# Side-chain replacements in a minibinder against a Labrys Dabb family protein

An arginine stood out among the largely acidic and hydrophobic residues of the binding site on the target, a Dabb family protein from Labrys. A helical minibinder of 92 residues lay against this surface. All structures and binding outcomes described here came from computational prediction, and none was measured in an assay.

Target sequence: MIRHCVFLQFRNDIAEETIDELLADFALMKNIVPGLSAVVAGRNDSREGLDRGFRHGFIMDFDNEAAREAYLSHPARAALAERLLPCLDSGLDGVMVADFTL

Starting binder: NRAIREAIRELRELKEEVERVDDAELRRLAQRLGRREREIAERAFGSNPRQLSAFLSDLRSLRKYAREGDRESAEDLIDFIVLSLERIARRQ

A model of the two together, with the target as the first chain:
């Protein structure tokens, strides 16, 4: 199993409703990518003061590497990335990704 | 929402057209999608600027795949847009 963790820093002028709709649509990828078995998405609720401005994100669980590749190459994911990128503070510097093999 | 359900119906019809046309017709369809974006978007989301912007972005991505002759990606994206609209409609 692969746990794909994505943390996002949105620009201050992006409405929370816009962020919520983006995250809801990323969660919908579970319904169209075979082997994408779980998605959680939402706000970074950590109280330790260590979020470094990354106040939102999503975590995806893939059954295997083939499922992760199917997601990463999916045209719907590409379209979502096109919607996401203009909303991020400092472009790709507003994205942190960590993948864990479990 | 009736307008969202109408947009879903139109997108399903669009998918059928994408499936049946040849590559030259698919590229010409991409030009029509540029004109259709505003009509579909205004009926479905004219009173919600954030949902309108998201839908127009997805339609631009769809037009890009059609223009490139990437039929499979266009079909897959239409399926996703329908799923997203169904999610929005269920919350109404």
């Amino acid at each position: 199993m692969i746990r794909h963790c994505v943390f996002l820093q949105f620009r201050n002028d992006i409405a929370e409703e816009t962020i919520d709709e983006l995250l809801a649509d990323f969660a919908l990828m579970k319904n169209i990518v075979p082997g994408l078995s779980a998605v959680v998405a939402g706000r970074n609720d950590s109280r330790e003061g260590l979020d470094r401005g990354f106040r939102h994100g999503f975590i995806m669980d893939f059954d295997n590497e083939a499922a992760r590749e199917a997601y990463l190459s999916h045209p719907a994911r590409a379209a979502l990335a096109e919607r996401l990128l203009p909303c991020l503070d400092s472009g790709l510097d507003g994205v942190m990704v960590a993948d864990f093999t479990l | 929402n009736r307008a969202i359900r109408e947009a879903i119906r139109e997108l399903r019809e669009l998918k059928e057209e994408v499936e049946r046309v040849d590559d030259a017709e698919l590229r010409r369809l991409a030009q029509r999608l540029g004109r259709r974006e505003r009509e579909i978007a205004e009926r479905a989301f004219g009173s919600n600027p954030r949902q309108l912007s998201a839908f127009l972005s997805d339609l631009r991505s769809l037009r890009k795949y059609a223009r490139e002759g990437d039929r499979e990606s266009a079909e897959d994206l239409i399926d996703f847009i329908v799923l997203s609209l169904e999610r929005i409609a269920r919350r109404q």

Each candidate was made from, and compared with, the parent sequence, meaning the best design up to that point.

## R91Y

R91Y was predicted to preserve the parent's affinity for the target and was not kept. Arg91, in the binder's terminal loop, had formed a salt bridge with target Glu21, whereas tyrosine found no lasting partner. Binder Arg50 gained contact with target Thr18. The terminal salt bridge appeared dispensable.

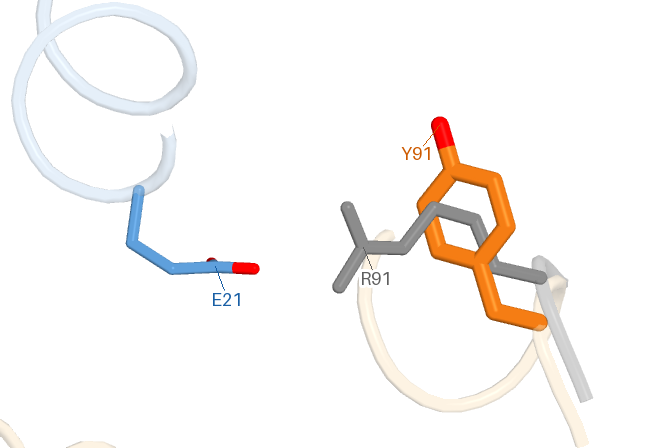
R91Y beside target Glu21, with the old side chain in gray, the new one in orange and the target in blue. Here and below, any dashes link polar atoms that lie close in one sampled model; the discussion ignores those that don't recur across predictions.

## Q51Y and D58N

With Q51Y and D58N in helix 3, the target was expected to be held more tightly, and this candidate became the parent sequence. Tyr51 rested against target Glu21, which glutamine had only grazed. Asn58 gave up the aspartate's salt bridge to target Arg83, and binder Arg50 shifted from target Ala15 to Glu17. The added aromatic packing may have outweighed the lost charge pair, but neither replacement was tested alone.

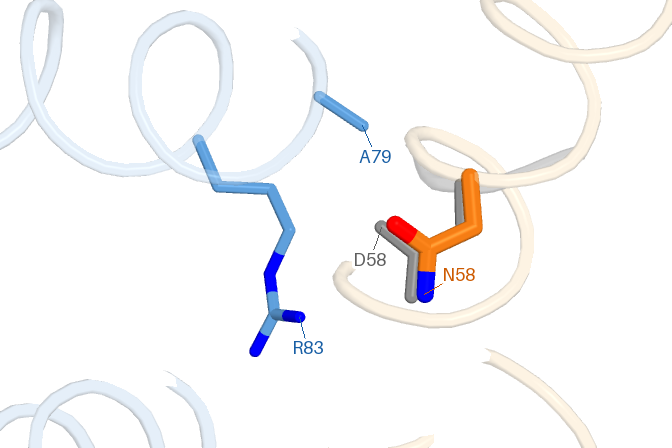
D58N with target Ala79 and Arg83.

## S73A

S73A counted as neutral for predicted binding, so serine stayed. Either side chain at this helix 4 position lay against target Pro75, suggesting that the hydroxyl added little. Binder Leu77 also picked up contact with target Ala79.

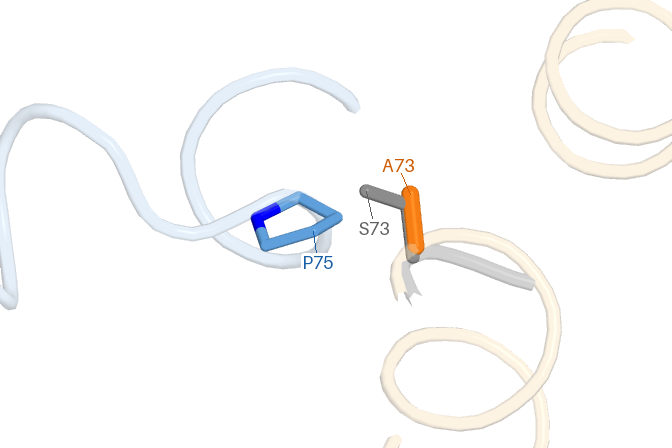
S73A next to target Pro75.

## R91M

The modelled complex bearing R91M was about as tight as the parent's, and the parent was retained. Like tyrosine, methionine lost the salt bridge to target Glu21 and made no stable contact in its place, again implying that this loop position contributed little.

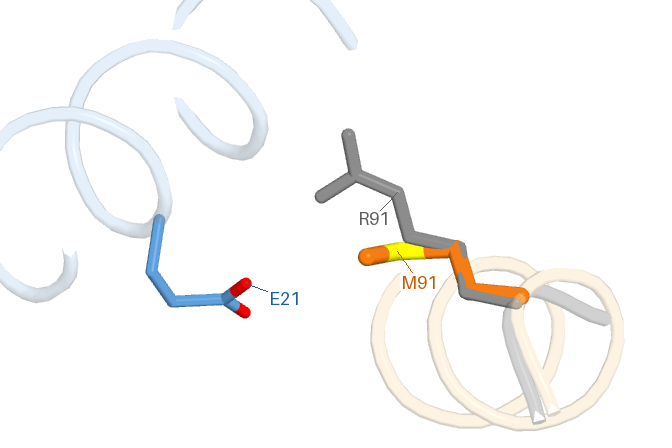
R91M with target Glu21.

## F80K and R87E

The candidate carrying F80K and R87E was computed to bind far less strongly than the parent and was dropped. It could not be placed reliably on the target. In the parent's helix 4, Phe80 sat among target Leu28, Met29, Ile32, Ala76 and Leu80 and touched Asp25, while binder Arg87 formed salt bridges with target Glu21 and Asp25. A charge in the hydrophobic pocket and an acid facing other acids were both plausible causes.

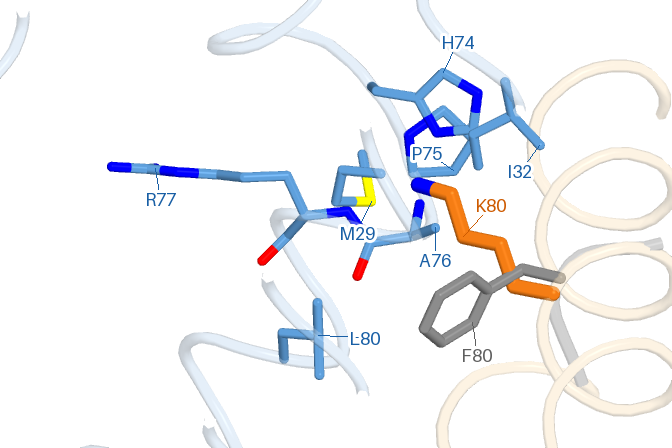
F80K overlaid on the parent's pose, with target residues including Met29, Ile32, Ala76 and Leu80.

## A54L

A54L was predicted to reduce affinity sharply and was rejected. Ala54 in helix 3 had scarcely reached target Arg83. Leucine pressed against both Arg83 and Glu21, and binder Tyr51 gained a hydrogen bond to that glutamate. These added contacts did not explain the loss, although the position may have had little room for a larger side chain.

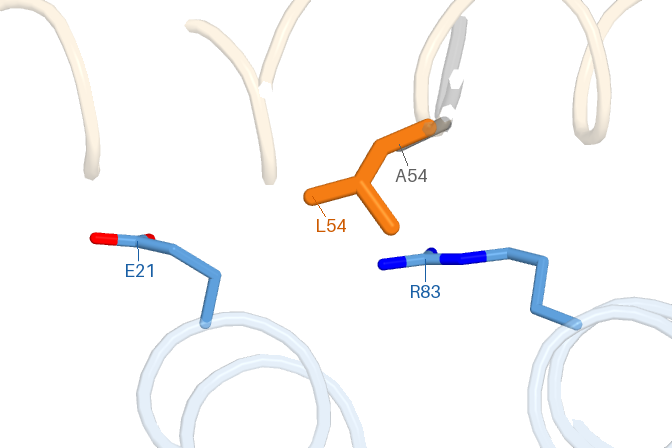
A54L with target Glu21 and Arg83.

## D76T and S84K

Had D76T and S84K been adopted in helix 4, the predicted hold on the target would have been much weaker. Thr76 leaned on target His74, which aspartate had only brushed. Lys84 replaced serine's hydrogen bond to target Asp25 with a salt bridge, but came near the positive charge of target Arg83. Binder Arg87 lost its salt bridges and its contact with target Ala24, hydrogen bonding to Asn31 instead, while binder Leu83 settled against target Leu28 and Asn31. Lysine may have displaced Arg87 from the acidic patch, though its effect was not isolated.

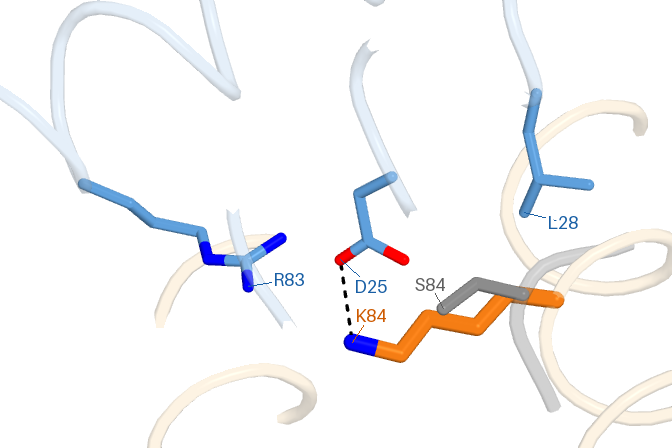
S84K with target Asp25, Leu28 and Arg83.

## R50E and F80E

R50E with F80E was a heavy loser for predicted binding and was discarded. No dependable binding arrangement emerged. Arg50 in helix 3 had lain against target Glu17, so glutamate there risked repulsion, while glutamate at binder position 80 would have had to shed water to enter the hydrophobic pocket. Either could have contributed.

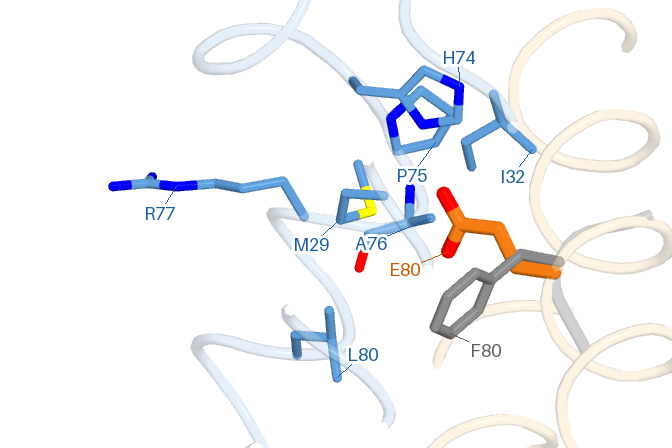
F80E superimposed on the parent's pose, near target residues including Met29, Ile32, Ala76 and Leu80.

## A54E

The complex bearing A54E was predicted to be much looser than the parent's, so alanine remained. Glutamate lay along target Arg83 and formed a salt bridge with it, which looked favorable and left the result unexplained. With leucine also faring badly here, size seemed a likelier problem than charge.

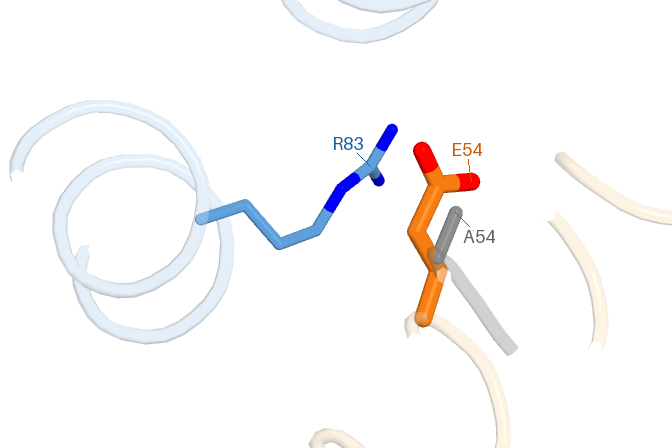
A54E beside target Arg83.

## S57Q and S61W

The candidate with S57Q and S61W bound far less strongly in the prediction and was set aside, with its position on the target uncertain. In the parent's helix 3, Ser57 touched target Arg83 and Ser61 hydrogen bonded to target Glu82. Larger side chains may have held the facing helices apart.

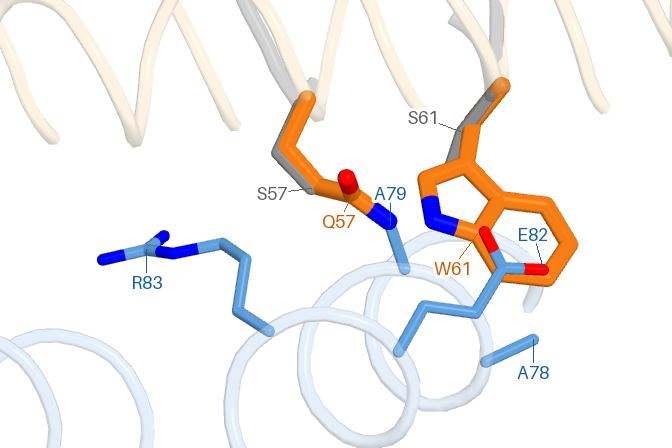
S61W and S57Q mapped onto the parent's pose, with target Ala78, Ala79, Glu82 and Arg83.

## S73V and R87Y

Together, S73V and R87Y were predicted to reduce affinity greatly and were not carried forward. The binder had no well-defined placement. Tyrosine could not reproduce Arg87's salt bridges to target Glu21 and Asp25, a plausible cost, although the branched valine might also have crowded target Pro75.

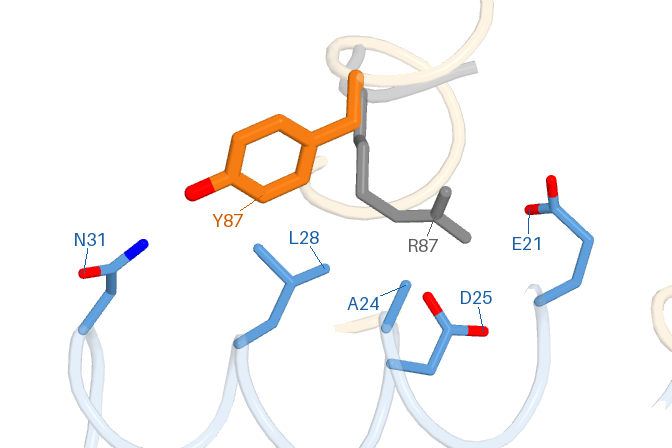
R87Y overlaid on the parent's pose, with target Glu21, Ala24, Asp25, Leu28 and Asn31.

## S73Q and F80M

Adopting S73Q and F80M was expected to leave the target far more weakly held, so the parent stood. Gln73 kept serine's contact with target Pro75. Met80 still reached target Ile32, Ala76 and Leu80, but lost Asp25, Leu28 and Met29. Binder Arg87 also left target Leu28, while binder Asp76 and Leu83 gained contact with target His74 and Ile32, respectively. Incomplete filling of the pocket was a likely cause, though glutamine could have shared responsibility.

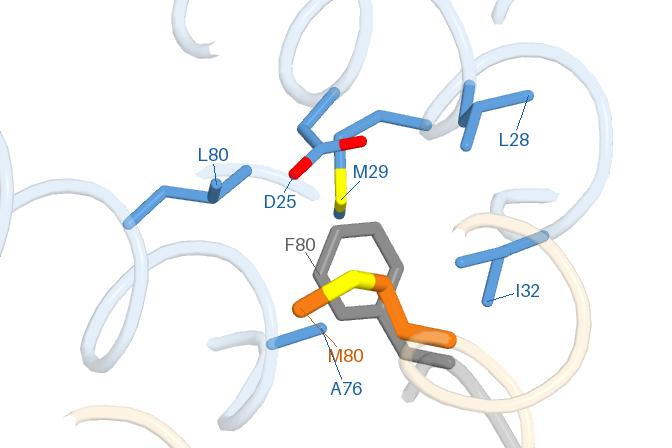
F80M with target Asp25, Leu28, Met29, Ile32, Ala76 and Leu80.

## N58M

N58M was a major setback for predicted binding and was rejected. Asn58 in helix 3 had only skimmed target Ala79 and Arg83, yet methionine left no trustworthy model of the complex. Such light contacts did not account for the size of the loss. A short polar side chain may have suited the space beside the target's arginine better.

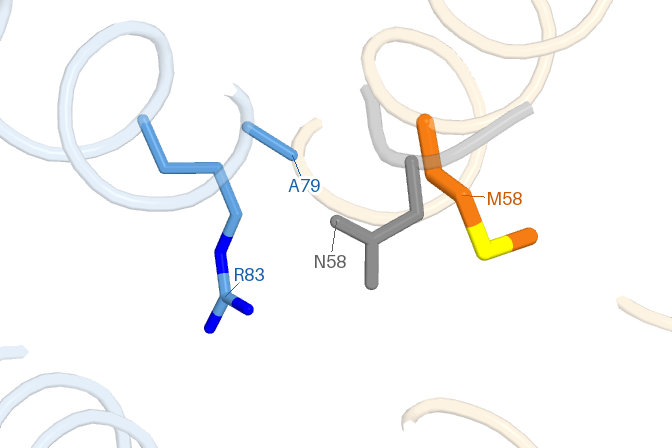
N58M placed on the parent's pose, with target Ala79 and Arg83.

## D76S and L83E

The modelled complex bearing D76S and L83E in helix 4 was looser than the parent's, and neither replacement was kept. Ser76 sat against target Pro75, and Glu83 against target Leu28, where the original residues had made only glancing contact. Binder Arg87 lost its own contact with that leucine. A carboxylate at the hydrophobic rim may have been unfavorable, but the two effects were not separated.

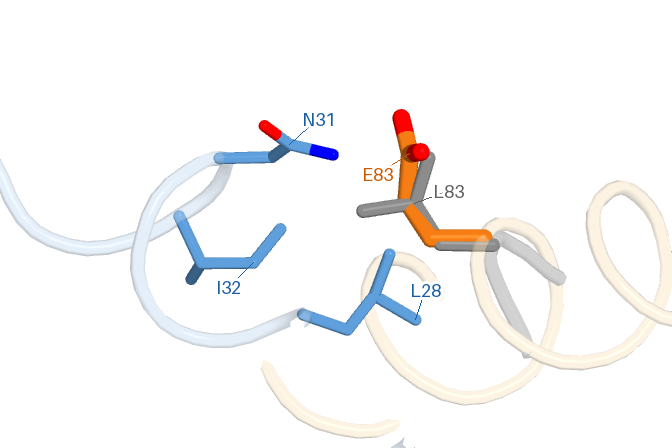
L83E with target Leu28, Asn31 and Ile32.

## A54W and S57Q

The candidate combining A54W and S57Q was computed to bind much less strongly and was dropped. It found no convincing orientation on the target. Both replacements enlarged small helix 3 residues facing target Arg83, consistent with the crowding inferred from the other Ala54 candidates.

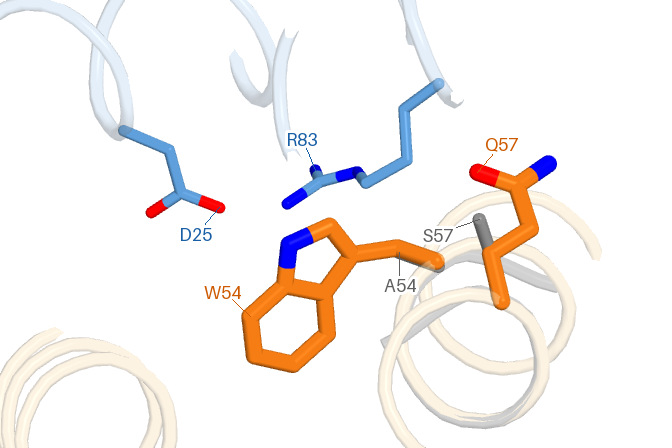
S57Q and A54W superimposed on the parent's pose, with target Asp25 and Arg83.

## R50V and Y65F

R50V and Y65F, both in helix 3, were predicted to enhance affinity and entered the parent sequence. Val50 nestled against target Glu17, Thr18 and Glu21, where arginine had contacted only Glu17. Phe65 stayed on target Pro75 without tyrosine's hydrogen bond to its backbone. Binder Leu77 gained contact with target Ala79, while binder Ser61 lost its hydrogen bond to target Glu82. Closer packing may have outweighed the lost polar contacts, with the credit belonging to the pair.

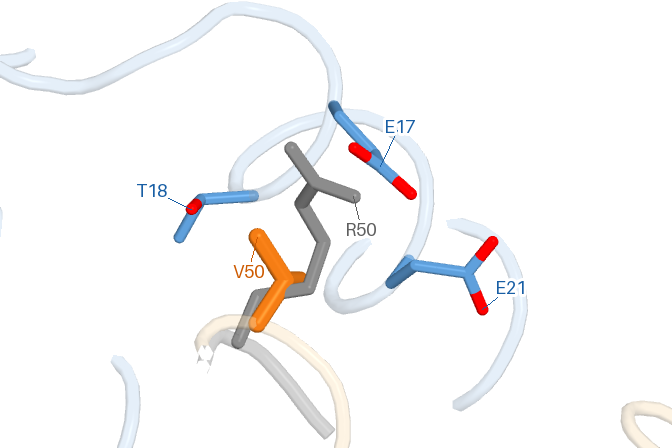
R50V with target Glu17, Thr18 and Glu21.

## E25G

With E25G, the target was expected to be held more tightly, and this candidate became the parent. Neither glutamate nor glycine at this helix 2 position made sustained contact with the target. Binder Asn58 gained a hydrogen bond to target Arg83, so the benefit may have been indirect, but the contacts did not show how it arose.

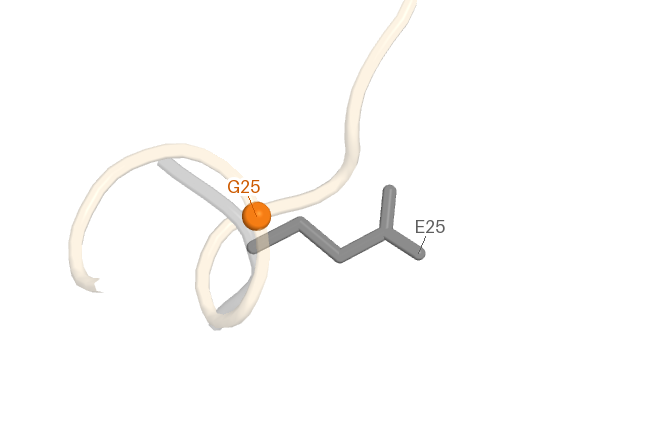
E25G in the binder, with no target residue near enough to be drawn.

## R87V

R87V was a severe loser for predicted binding and was not kept. The complex could no longer be modelled with confidence. Valine lacked the charge to pair with target Glu21 and Asp25, and probably the reach to cover Ala24 and Leu28. This single replacement isolated the importance of binder Arg87.

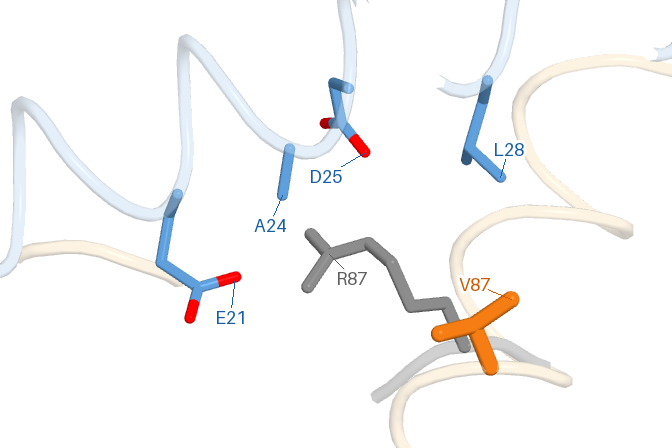
R87V mapped onto the parent's pose, with target Glu21, Ala24, Asp25 and Leu28.

## S61T and F80L

The complex bearing S61T and F80L was predicted to be far looser, and the parent was retained. Thr61 still touched target Ala79 but lacked the hydrogen bond to Glu82, which serine had regained in this parent. Binder Leu80 kept much of the pocket but missed target Asp25 and Met29. Binder Asn58 lost its bond to target Arg83, and binder Leu83 took over from Arg87 against target Leu28. As with methionine, an underfilled pocket was plausible, though threonine could also have contributed.

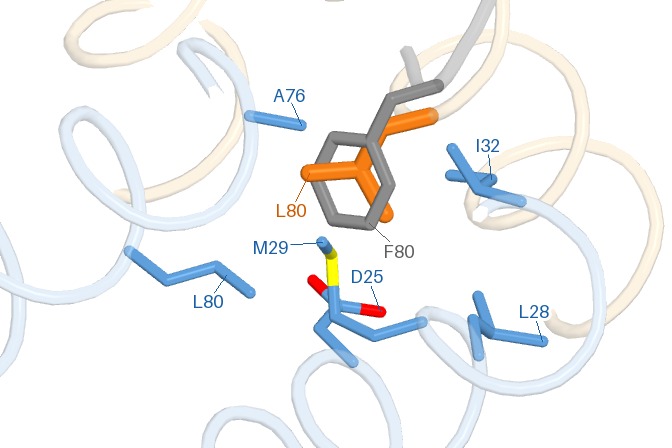
F80L with target Asp25, Leu28, Met29, Ile32, Ala76 and Leu80.

## The resulting design

The best design carried E25G, R50V, Q51Y, D58N and Y65F. It was predicted to bind far better than the starting binder, with a confidently modelled interface.

Final sequence: NRAIREAIRELRELKEEVERVDDAGLRRLAQRLGRREREIAERAFGSNPVYLSAFLSNLRSLRKFAREGDRESAEDLIDFIVLSLERIARRQ

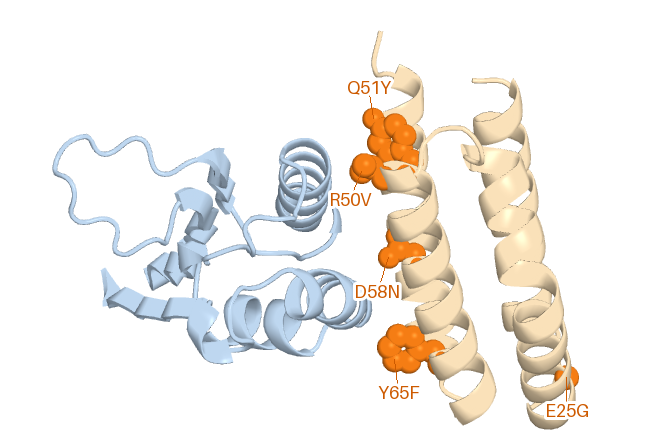
The whole final complex, with the target in pale blue, the binder in pale orange and the side chains that differ from the start as orange spheres.

## What the target wanted from a binder

The predictions favored two anchors on binder helix 4. Phe80 filled the pocket lined by target Leu28, Met29, Ile32, Ala76 and Leu80, and Arg87 paired with target Glu21 and Asp25, alongside a hydrogen bond from binder Ser84 to that aspartate. The case for arginine was more direct, since Phe80 was only ever replaced together with another residue.

On helix 3, they favored alanine at 54 and short polar residues at 57, 58 and 61, facing target Ala79, Glu82 and Arg83, with binder Lys64 forming a salt bridge to Glu82. Binder Val50 and Tyr51 supplied packing around target Glu21, and binder Phe65, Ser73 and Asp76 gathered around target Pro75. Binder position 73 also accepted alanine, and position 91 did not need its charge.

The changes to avoid in the binder, judging by these predictions, were charged or nonaromatic residues at 80, loss of arginine at 87, added bulk along the middle of helix 3 and, less certainly, lysine at 84 or glutamate at 83.